Interviewer: The target is a DUF3219 family protein from Bacillus: MELLELNGVRLKMYDCKESAGKNGRVISFILKVTSETYHDIAVLLYEKTFEIKVPKRGLDFRGKITNYYTSVTNLYNKDETGDFFVEMTEI

The starting design is an antibody Fv, numbered sequentially along each chain: VH: QVQLVQSGAEVKKPGSSVKVSCKASGGIFNLYTISWVRQAPGQGLEWMGGIDLLIDKVNYAQKFQGRVTITADESTSTAYMELSSLRSEDTAVYYCARNFFLFPYFDFWGQGTLVTVSS VL: DIQMTQSPSSLSASVGDRVTITCRASQSIGKYLNWYQQKPGKAPKLLIYAASSLHSGVPSRFSGSGSGTDFTLTISSLQPEDFATYYCQQLIRNISTFGQGTKVEIK

This is the structural model for those sequences.
């Protein structure tokens, strides 16, 4: 678990991986999504482009979402957590 | 209130193209995928493809690759499906349907657009 | 493409009967399996998502089960409004396929 900042919003991320893409840095990670948090995550991701900061890794760059996957879960059940895999690429 | 409203029925000749629209109201804001599903008379549902507005990516079913083009206009909240080189077996009702990017199921469907291909 | 095979293609049943419909995926799809009901002249309607979760407003007589490749839709006590065609669907990474459908008819 590491701190991620997207447009100033602090999130807990898991399994963070860095690589290099065609136009710069690529970062992938997992966000945990619950019935209580998915709306806030959706509102954030609607912005489509991000100032991405990962303080532990010294990352500070601008990027966009290039790929994602979700686990299938019943978010109407309290205490259920879904996994949201996200890939972001520097622009 | 979420609605998907499709363009009206069309009659087309073999070899031509058709473009069907699907206007979303109640706010498609880049957080949805819009898919196209057709159903020939007496037949089952057939997924043709979809456009993911969060990442601007289009996926096509293998069967329709090369004949179908799916686009969207975010300013009008409208998705489009164009099918080319029409044949009589393309006579079908064409539906649009959506899923929220976190929820891999179609929660809302358009009313359907009948496309009839005949000489 | 992942292939979805439904069985039976059709069935006849009486009001009150227990109805079971199966769906098999050509490869593991985890719980990425949905069920839809369609009546003539209407768009499909979501019943079950994530293999077993009831969509809002769906009667509790509908249930789903399964994981991996084998999935089941059950109607515990068939009602007159349940005569329809049922479809399973996989939707993974924005790519989808439907089963061929199961028509449930009144006996």
């Amino acid at each position: 678990m590491e701190l991620l900042e997207l447009n100033g919003v602090r999130l807990k991320m898991y399994d963070c991986k860095e690589s290099a893409g065609k136009n710069g840095r690529v970062i992938s990670f997992i966000l945990k999504v619950t019935s209580e948090t998915y709306h806030d995550i959706a509102v954030l991701l609607y912005e489509k482009t991000f100032e991405i900061k990962v303080p532990k890794r010294g990352l500070d760059f601008r990027g966009k979402i290039t790929n994602y996957y979700t686990s299938v879960t019943n978010l109407y059940n309290k205490d259920e957590t879904g996994d949201f895999f996200v890939e972001m690429t520097e622009i | 209130q979420v609605q998907l409203v499709q363009s009206g029925a069309e009659v087309k000749k073999p070899g031509s193209s058709v473009k069907v629209s699907c206007k979303a109201s109640g706010g498609i804001f880049n957080l949805y995928t819009i898919s196209w599903v057709r159903q020939a008379p007496g037949q089952g549902l057939e997924w043709m493809g979809g456009i993911d507005l969060l990442i601007d990516k289009v996926n096509y079913a293998q069967k329709f690759q090369g004949r179908v083009t799916i686009t969207a206009d975010e300013s009008t909240s409208t998705a489009y499906m164009e099918l080319s080189s029409l044949r009589s077996e393309d006579t079908a009702v064409y539906y649009c349907a959506r899923n929220f990017f976190l929820f891999p199921y179609f929660d809302f469907w358009g009313q359907g657009t009948l496309v009839t291909v005949s000489s | 493409d992942i292939q979805m095979t439904q069985s039976p293609s059709s069935l006849s049943a009486s009001v009150g009967d227990r109805v079971t419909i199966t769906c098999r995926a050509s490869q593991s799809i985890g719980k990425y399996l949905n069920w839809y009901q369609q009546k003539p002249g209407k768009a499909p309607k979501l019943l079950i998502y994530a293999a077993s979760s009831l969509h809002s407003g769906v009667p509790s007589r509908f249930s789903g089960s399964g994981s991996g490749t084998d999935f089941t839709l059950t109607i515990s006590s068939l009602q007159p409004e349940d005569f329809a065609t049922y479809y399973c669907q996989q939707l993974i990474r924005n790519i989808s396929t439907f089963g061929q459908g199961t028509k449930v008819e009144i006996k």

How does it sit?

Designer: Heavy CDR-H3 lays hydrophobic side chains against target Y38, A42, L45 and F84, while CDR-H2 covers target I65 and Y68. The light chain meets target Y68 to S71 and the loop beyond. Every structure here, like every gain, loss or lack of change in affinity, is a computational estimate rather than a measurement.

Interviewer: What does heavy F100->L do in CDR-H3?

Designer: It is expected to reduce affinity sharply. The phenylalanine rests on target Y38 and A42, and with leucine no reliable binding arrangement emerges. The ring may help seat the loop.

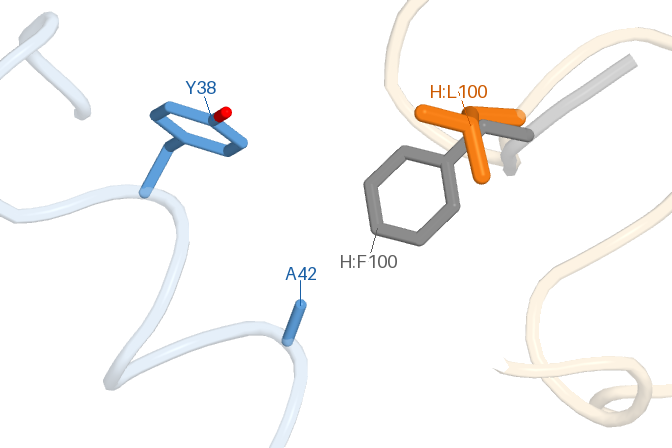
Heavy F100->L by target Y38 and A42, with the old side chain gray, the new orange and the target blue. Only one of the repeated predictions is pictured each time, with dashes for its possible hydrogen bonds; the text goes by what most predictions agree on, which may be fewer bonds.

Interviewer: And light G30->P, in CDR-L1?

Designer: That is predicted to be neutral. Neither residue keeps hold of the target, and the starting design remains the incumbent, meaning the best so far.

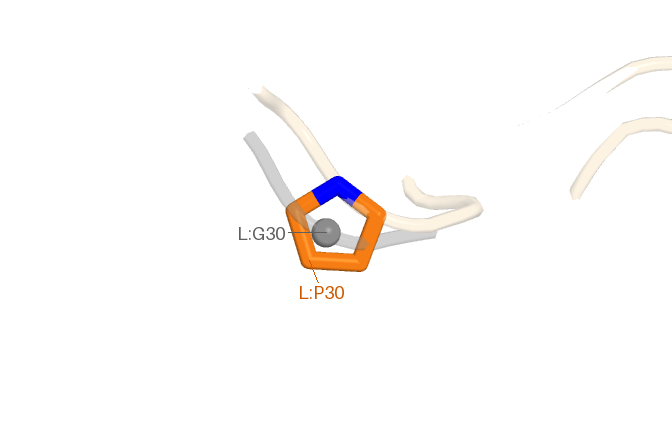
Light G30->P, with no target residue near enough to draw.

Interviewer: What about light G30->P/K31->S/A50->L/N94->H?

Designer: Predicted affinity is higher, and this becomes the incumbent. In CDR-L3, N94 hydrogen-bonds to target Y68; histidine bonds to N67 and the Y68 backbone while lying against Y68 and Y69. Light L50 only grazes the target, and P30 and S31 make no lasting contact. The histidine is a plausible contributor, but this variant cannot apportion credit.

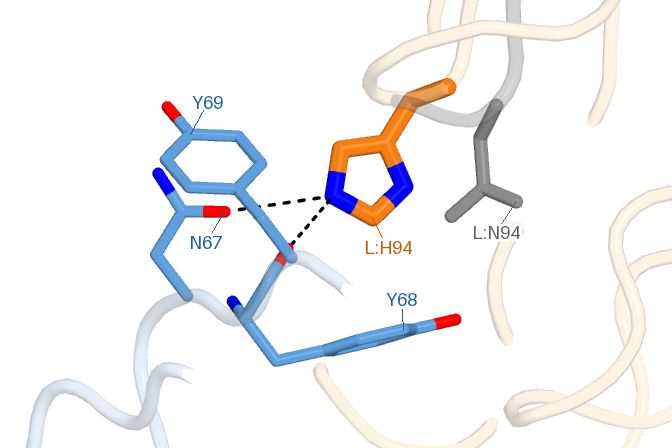
Light N94->H with target N67, Y68 and Y69.

Interviewer: How does light Y32->N fare in CDR-L1?

Designer: Predicted affinity is essentially unchanged, so the incumbent stays. Tyrosine hydrogen-bonds to the backbone of target T70 and V72, whereas asparagine merely brushes V72. The contacts don't explain why that costs nothing.

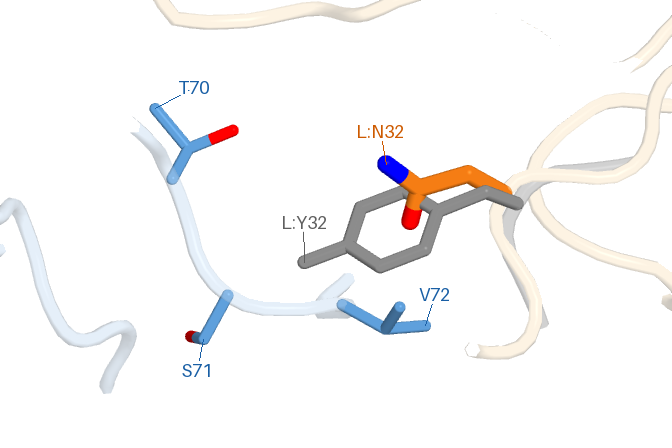
Light Y32->N with target T70, S71 and V72.

Interviewer: Back in CDR-H3, heavy F101->P?

Designer: The substitution is predicted to be deleterious. Phenylalanine reaches target A42, L45, Y68 and F84; proline meets just Y46 and Y68, probably leaving hydrophobic surface poorly covered. Salt bridges from heavy D56 and E74 to target K48 also disappear.

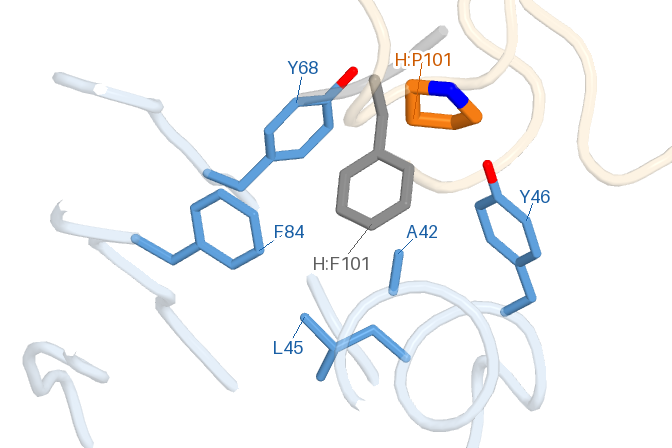
Heavy F101->P with target A42, L45, Y46, Y68 and F84.

Interviewer: And its neighbour, heavy L102->F?

Designer: Predicted affinity is lower. Leucine touches target Y38 and F84, while phenylalanine spreads across L45, Y68 to T70, F84 and V86. Despite that reach, it may compete with heavy F101 for the same surface.

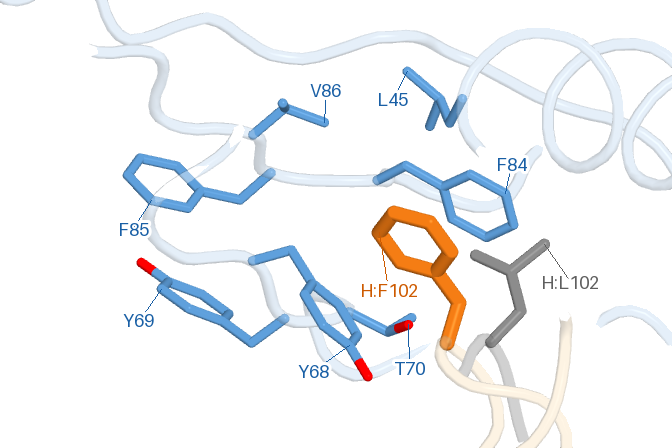
Heavy L102->F with target L45, Y68, T70, F84 and V86.

Interviewer: What of heavy L54->S/light Y32->Q?

Designer: The pair is expected to reduce affinity greatly. In CDR-H2, serine gives up leucine's packing against target L45, I65 and Y68. Glutamine loses tyrosine's backbone hydrogen bonds, and the binder shifts. Lost hydrophobic contact could be responsible, though this variant isolates neither substitution.

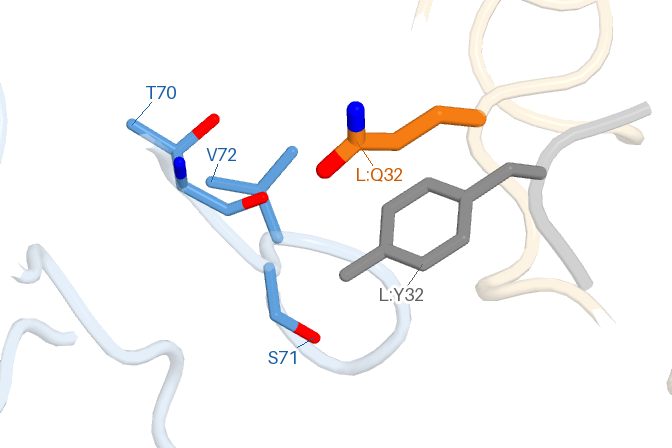
Light Y32->Q with target T70, S71 and V72.

Interviewer: Suppose we combine heavy F101->P/L102->F?

Designer: Together they are predicted to be beneficial, giving a new incumbent. F102 takes over target A42, L45, Y68 and F84, the surface F101 vacates. P101 sits against Y46 and Y68, with a backbone hydrogen bond to Y46. Since each substitution alone is unfavorable, I infer that proline makes room and the neighbouring ring fills it. The gain comes despite losing the salt bridges to target K48.

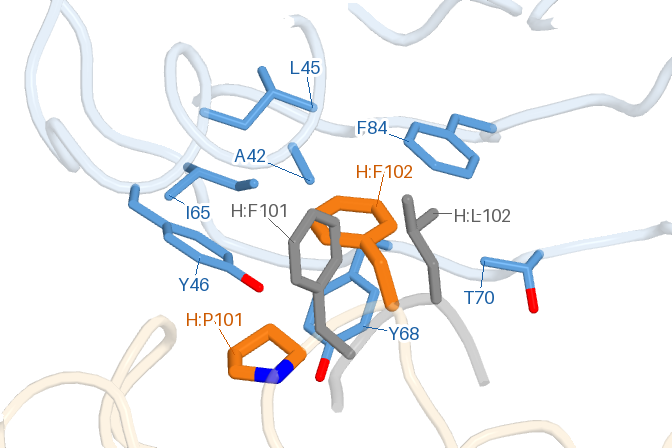
Heavy F101->P/L102->F with target A42, L45, Y46, Y68 and F84.

Interviewer: What happens with heavy L54->W?

Designer: It is expected to reduce affinity. Tryptophan keeps leucine's partners, target Y46, K48, I65 and Y68, and adds L45. But heavy L53 loses its backbone bond to K48 and heavy F102 leaves Y46, suggesting that so large a ring disturbs its neighbours.

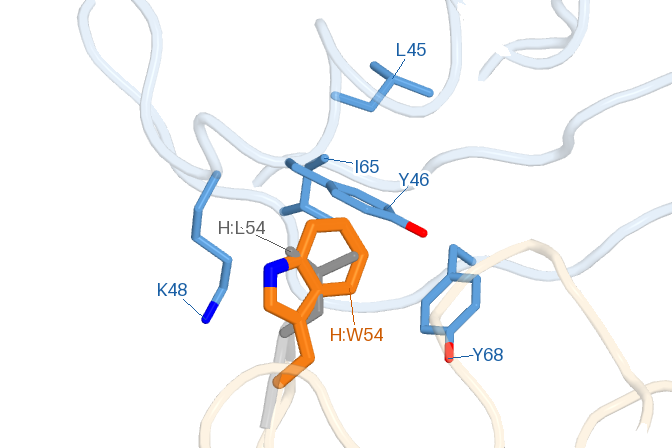
Heavy L54->W with target L45, Y46, K48, I65 and Y68.

Interviewer: And heavy P101->L?

Designer: Predicted affinity is much lower. Leucine retains target Y68 but loses both the packing and the hydrogen bond with Y46. Heavy F102 also slips off Y46 and T70, so proline's constrained backbone probably positions that ring.

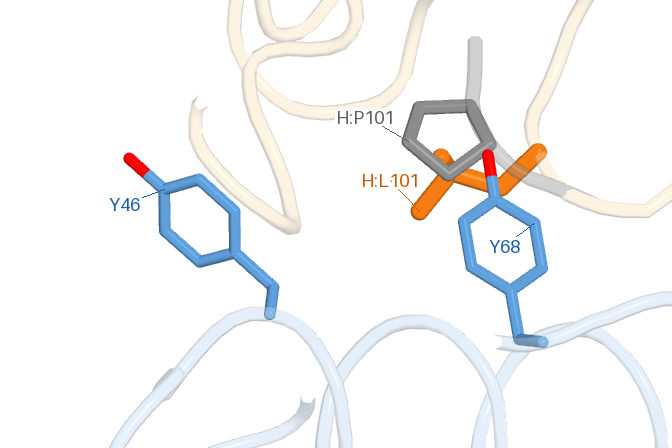
Heavy P101->L with target Y46 and Y68.

Interviewer: In CDR-H1, what about heavy T33->V?

Designer: This is expected to enhance affinity and is carried forward. Valine swaps a hydroxyl for a methyl, yet both residues only skim target Y68, so the contacts leave the gain unexplained.

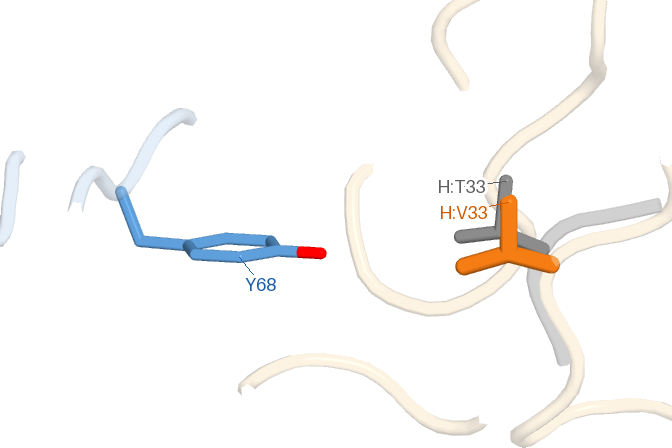
Heavy T33->V with target Y68.

Interviewer: How about heavy P101->V/light R93->F?

Designer: That variant is predicted to be strongly deleterious. Valine loses target Y46 and bonds through its backbone to Y68 instead, heavy F102 also leaves Y46, and the binder moves. Light position 93 touches target Y69 either way. The pattern resembles heavy P101->L, although the light substitution may contribute.

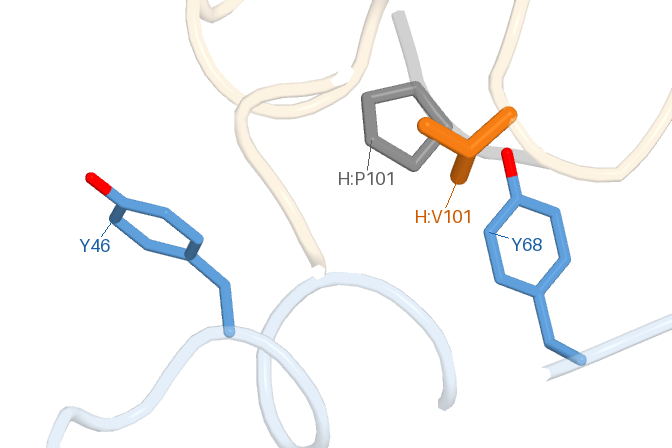
Heavy P101->V with target Y46 and Y68.

Interviewer: And heavy L54->K?

Designer: Predicted affinity is lower. Lysine hydrogen-bonds to the backbone of target L45, Y46 and E47, but loses leucine's packing with K48, and heavy L53 loses its bond there. A positive charge may sit poorly on this largely hydrophobic patch beside target K48.

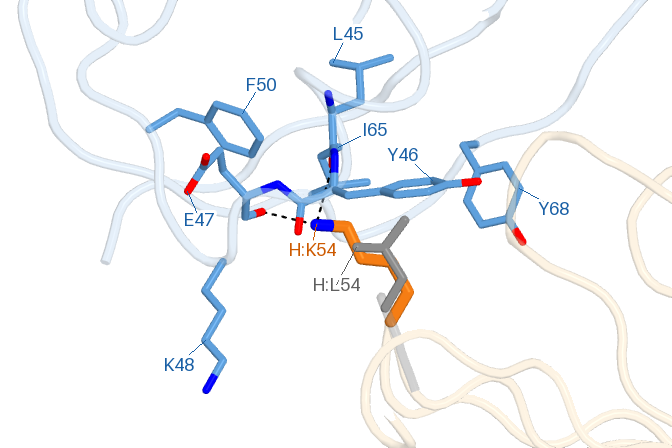
Heavy L54->K with target L45, Y46, E47, K48 and I65.

Interviewer: What does heavy F102->Y do?

Designer: It is expected to reduce affinity substantially, although the ring keeps the same partners. The added hydroxyl finds no hydrogen bond, and burying it near target L45 and F84 is probably costly. Heavy L54 also loses target I65.

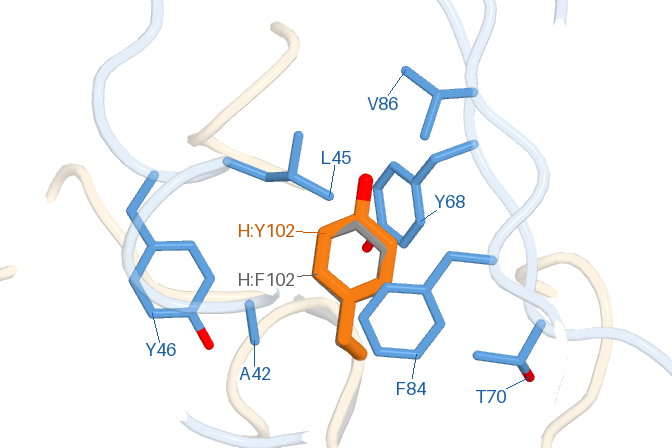
Heavy F102->Y with target A42, L45, Y46, Y68 and F84.

Interviewer: And heavy L54->F/light Y49->N?

Designer: The combination is predicted to be neutral and is not kept. Phenylalanine adds target L45 and Y68 to leucine's contacts, while asparagine, in the light framework, gives up tyrosine's contact with target Y76. The effects may cancel, or both may be small.

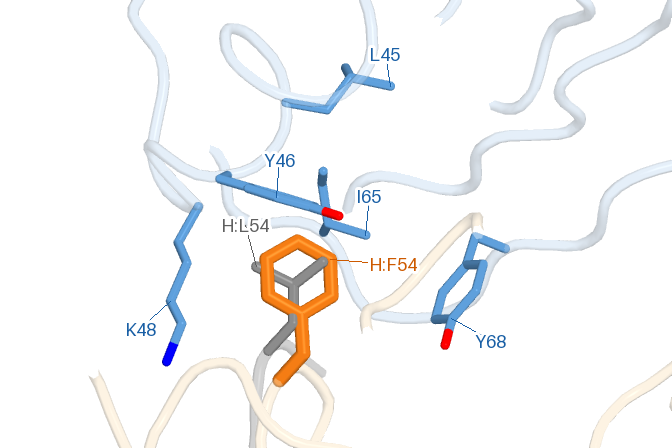
Heavy L54->F with target L45, Y46, K48, I65 and Y68.

Interviewer: What about light Y32->Q alone?

Designer: It is predicted to be beneficial and joins the incumbent. Like tyrosine, glutamine hydrogen-bonds to target T70 and the backbone of S71 and V72, and light P30 now meets S71. Its flexible amide may fit this polar stretch better, reaching where asparagine falls short. That casts suspicion on heavy L54->S in the earlier pairing, though the background has changed.

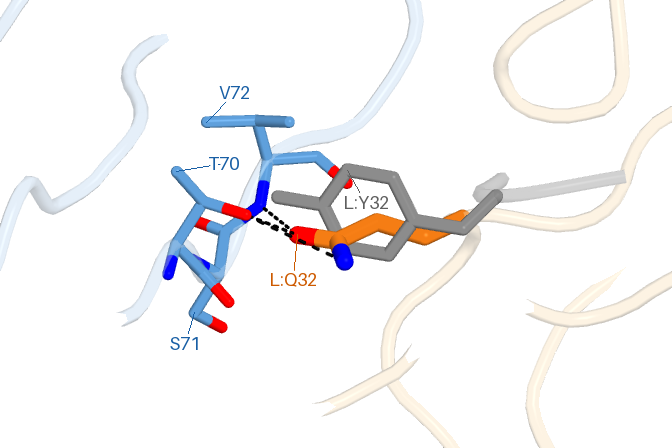
Light Y32->Q with target T70, S71 and V72.

Interviewer: Which design comes out best?

Designer: The one carrying heavy T33->V/F101->P/L102->F and light G30->P/K31->S/Y32->Q/A50->L/N94->H. Its predicted affinity is far higher than the starting design's, and its interface is modelled with confidence.

The final sequence: VH: QVQLVQSGAEVKKPGSSVKVSCKASGGIFNLYVISWVRQAPGQGLEWMGGIDLLIDKVNYAQKFQGRVTITADESTSTAYMELSSLRSEDTAVYYCARNFPFFPYFDFWGQGTLVTVSS VL: DIQMTQSPSSLSASVGDRVTITCRASQSIPSQLNWYQQKPGKAPKLLIYLASSLHSGVPSRFSGSGSGTDFTLTISSLQPEDFATYYCQQLIRHISTFGQGTKVEIK

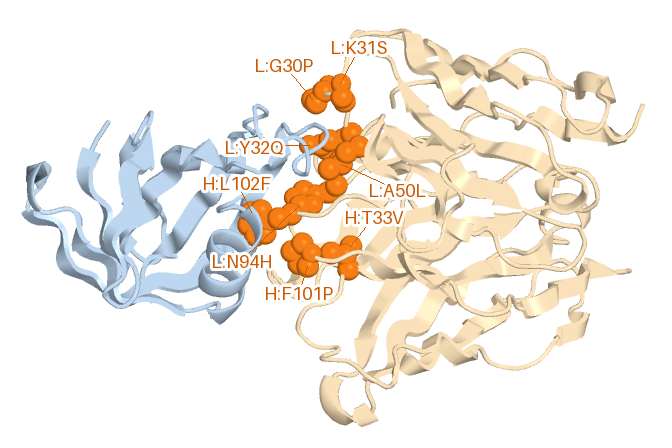
The final complex, target pale blue and binder pale orange, with changed side chains as orange spheres.

Interviewer: So what does this target want from a binder?

Designer: The predictions favor a phenylalanine at heavy 102, covering target A42, L45, Y68 and F84, paired with proline at heavy 101 against target Y46. Heavy 54 suits a medium-sized hydrophobic residue such as leucine, and heavy 33 prefers valine to threonine. Along target N67 to V72, they favor hydrogen bonding from glutamine at light 32 and, less certainly, histidine at light 94.

They disfavor adjacent phenylalanines at heavy 101 and 102, a hydroxyl on the 102 ring, replacing the proline once the pair is in place, and lysine or tryptophan at heavy 54. Leucine at heavy 100 fares badly in the starting design. Salt bridges to target K48 appear dispensable, and extra contacts alone do not ensure higher predicted affinity.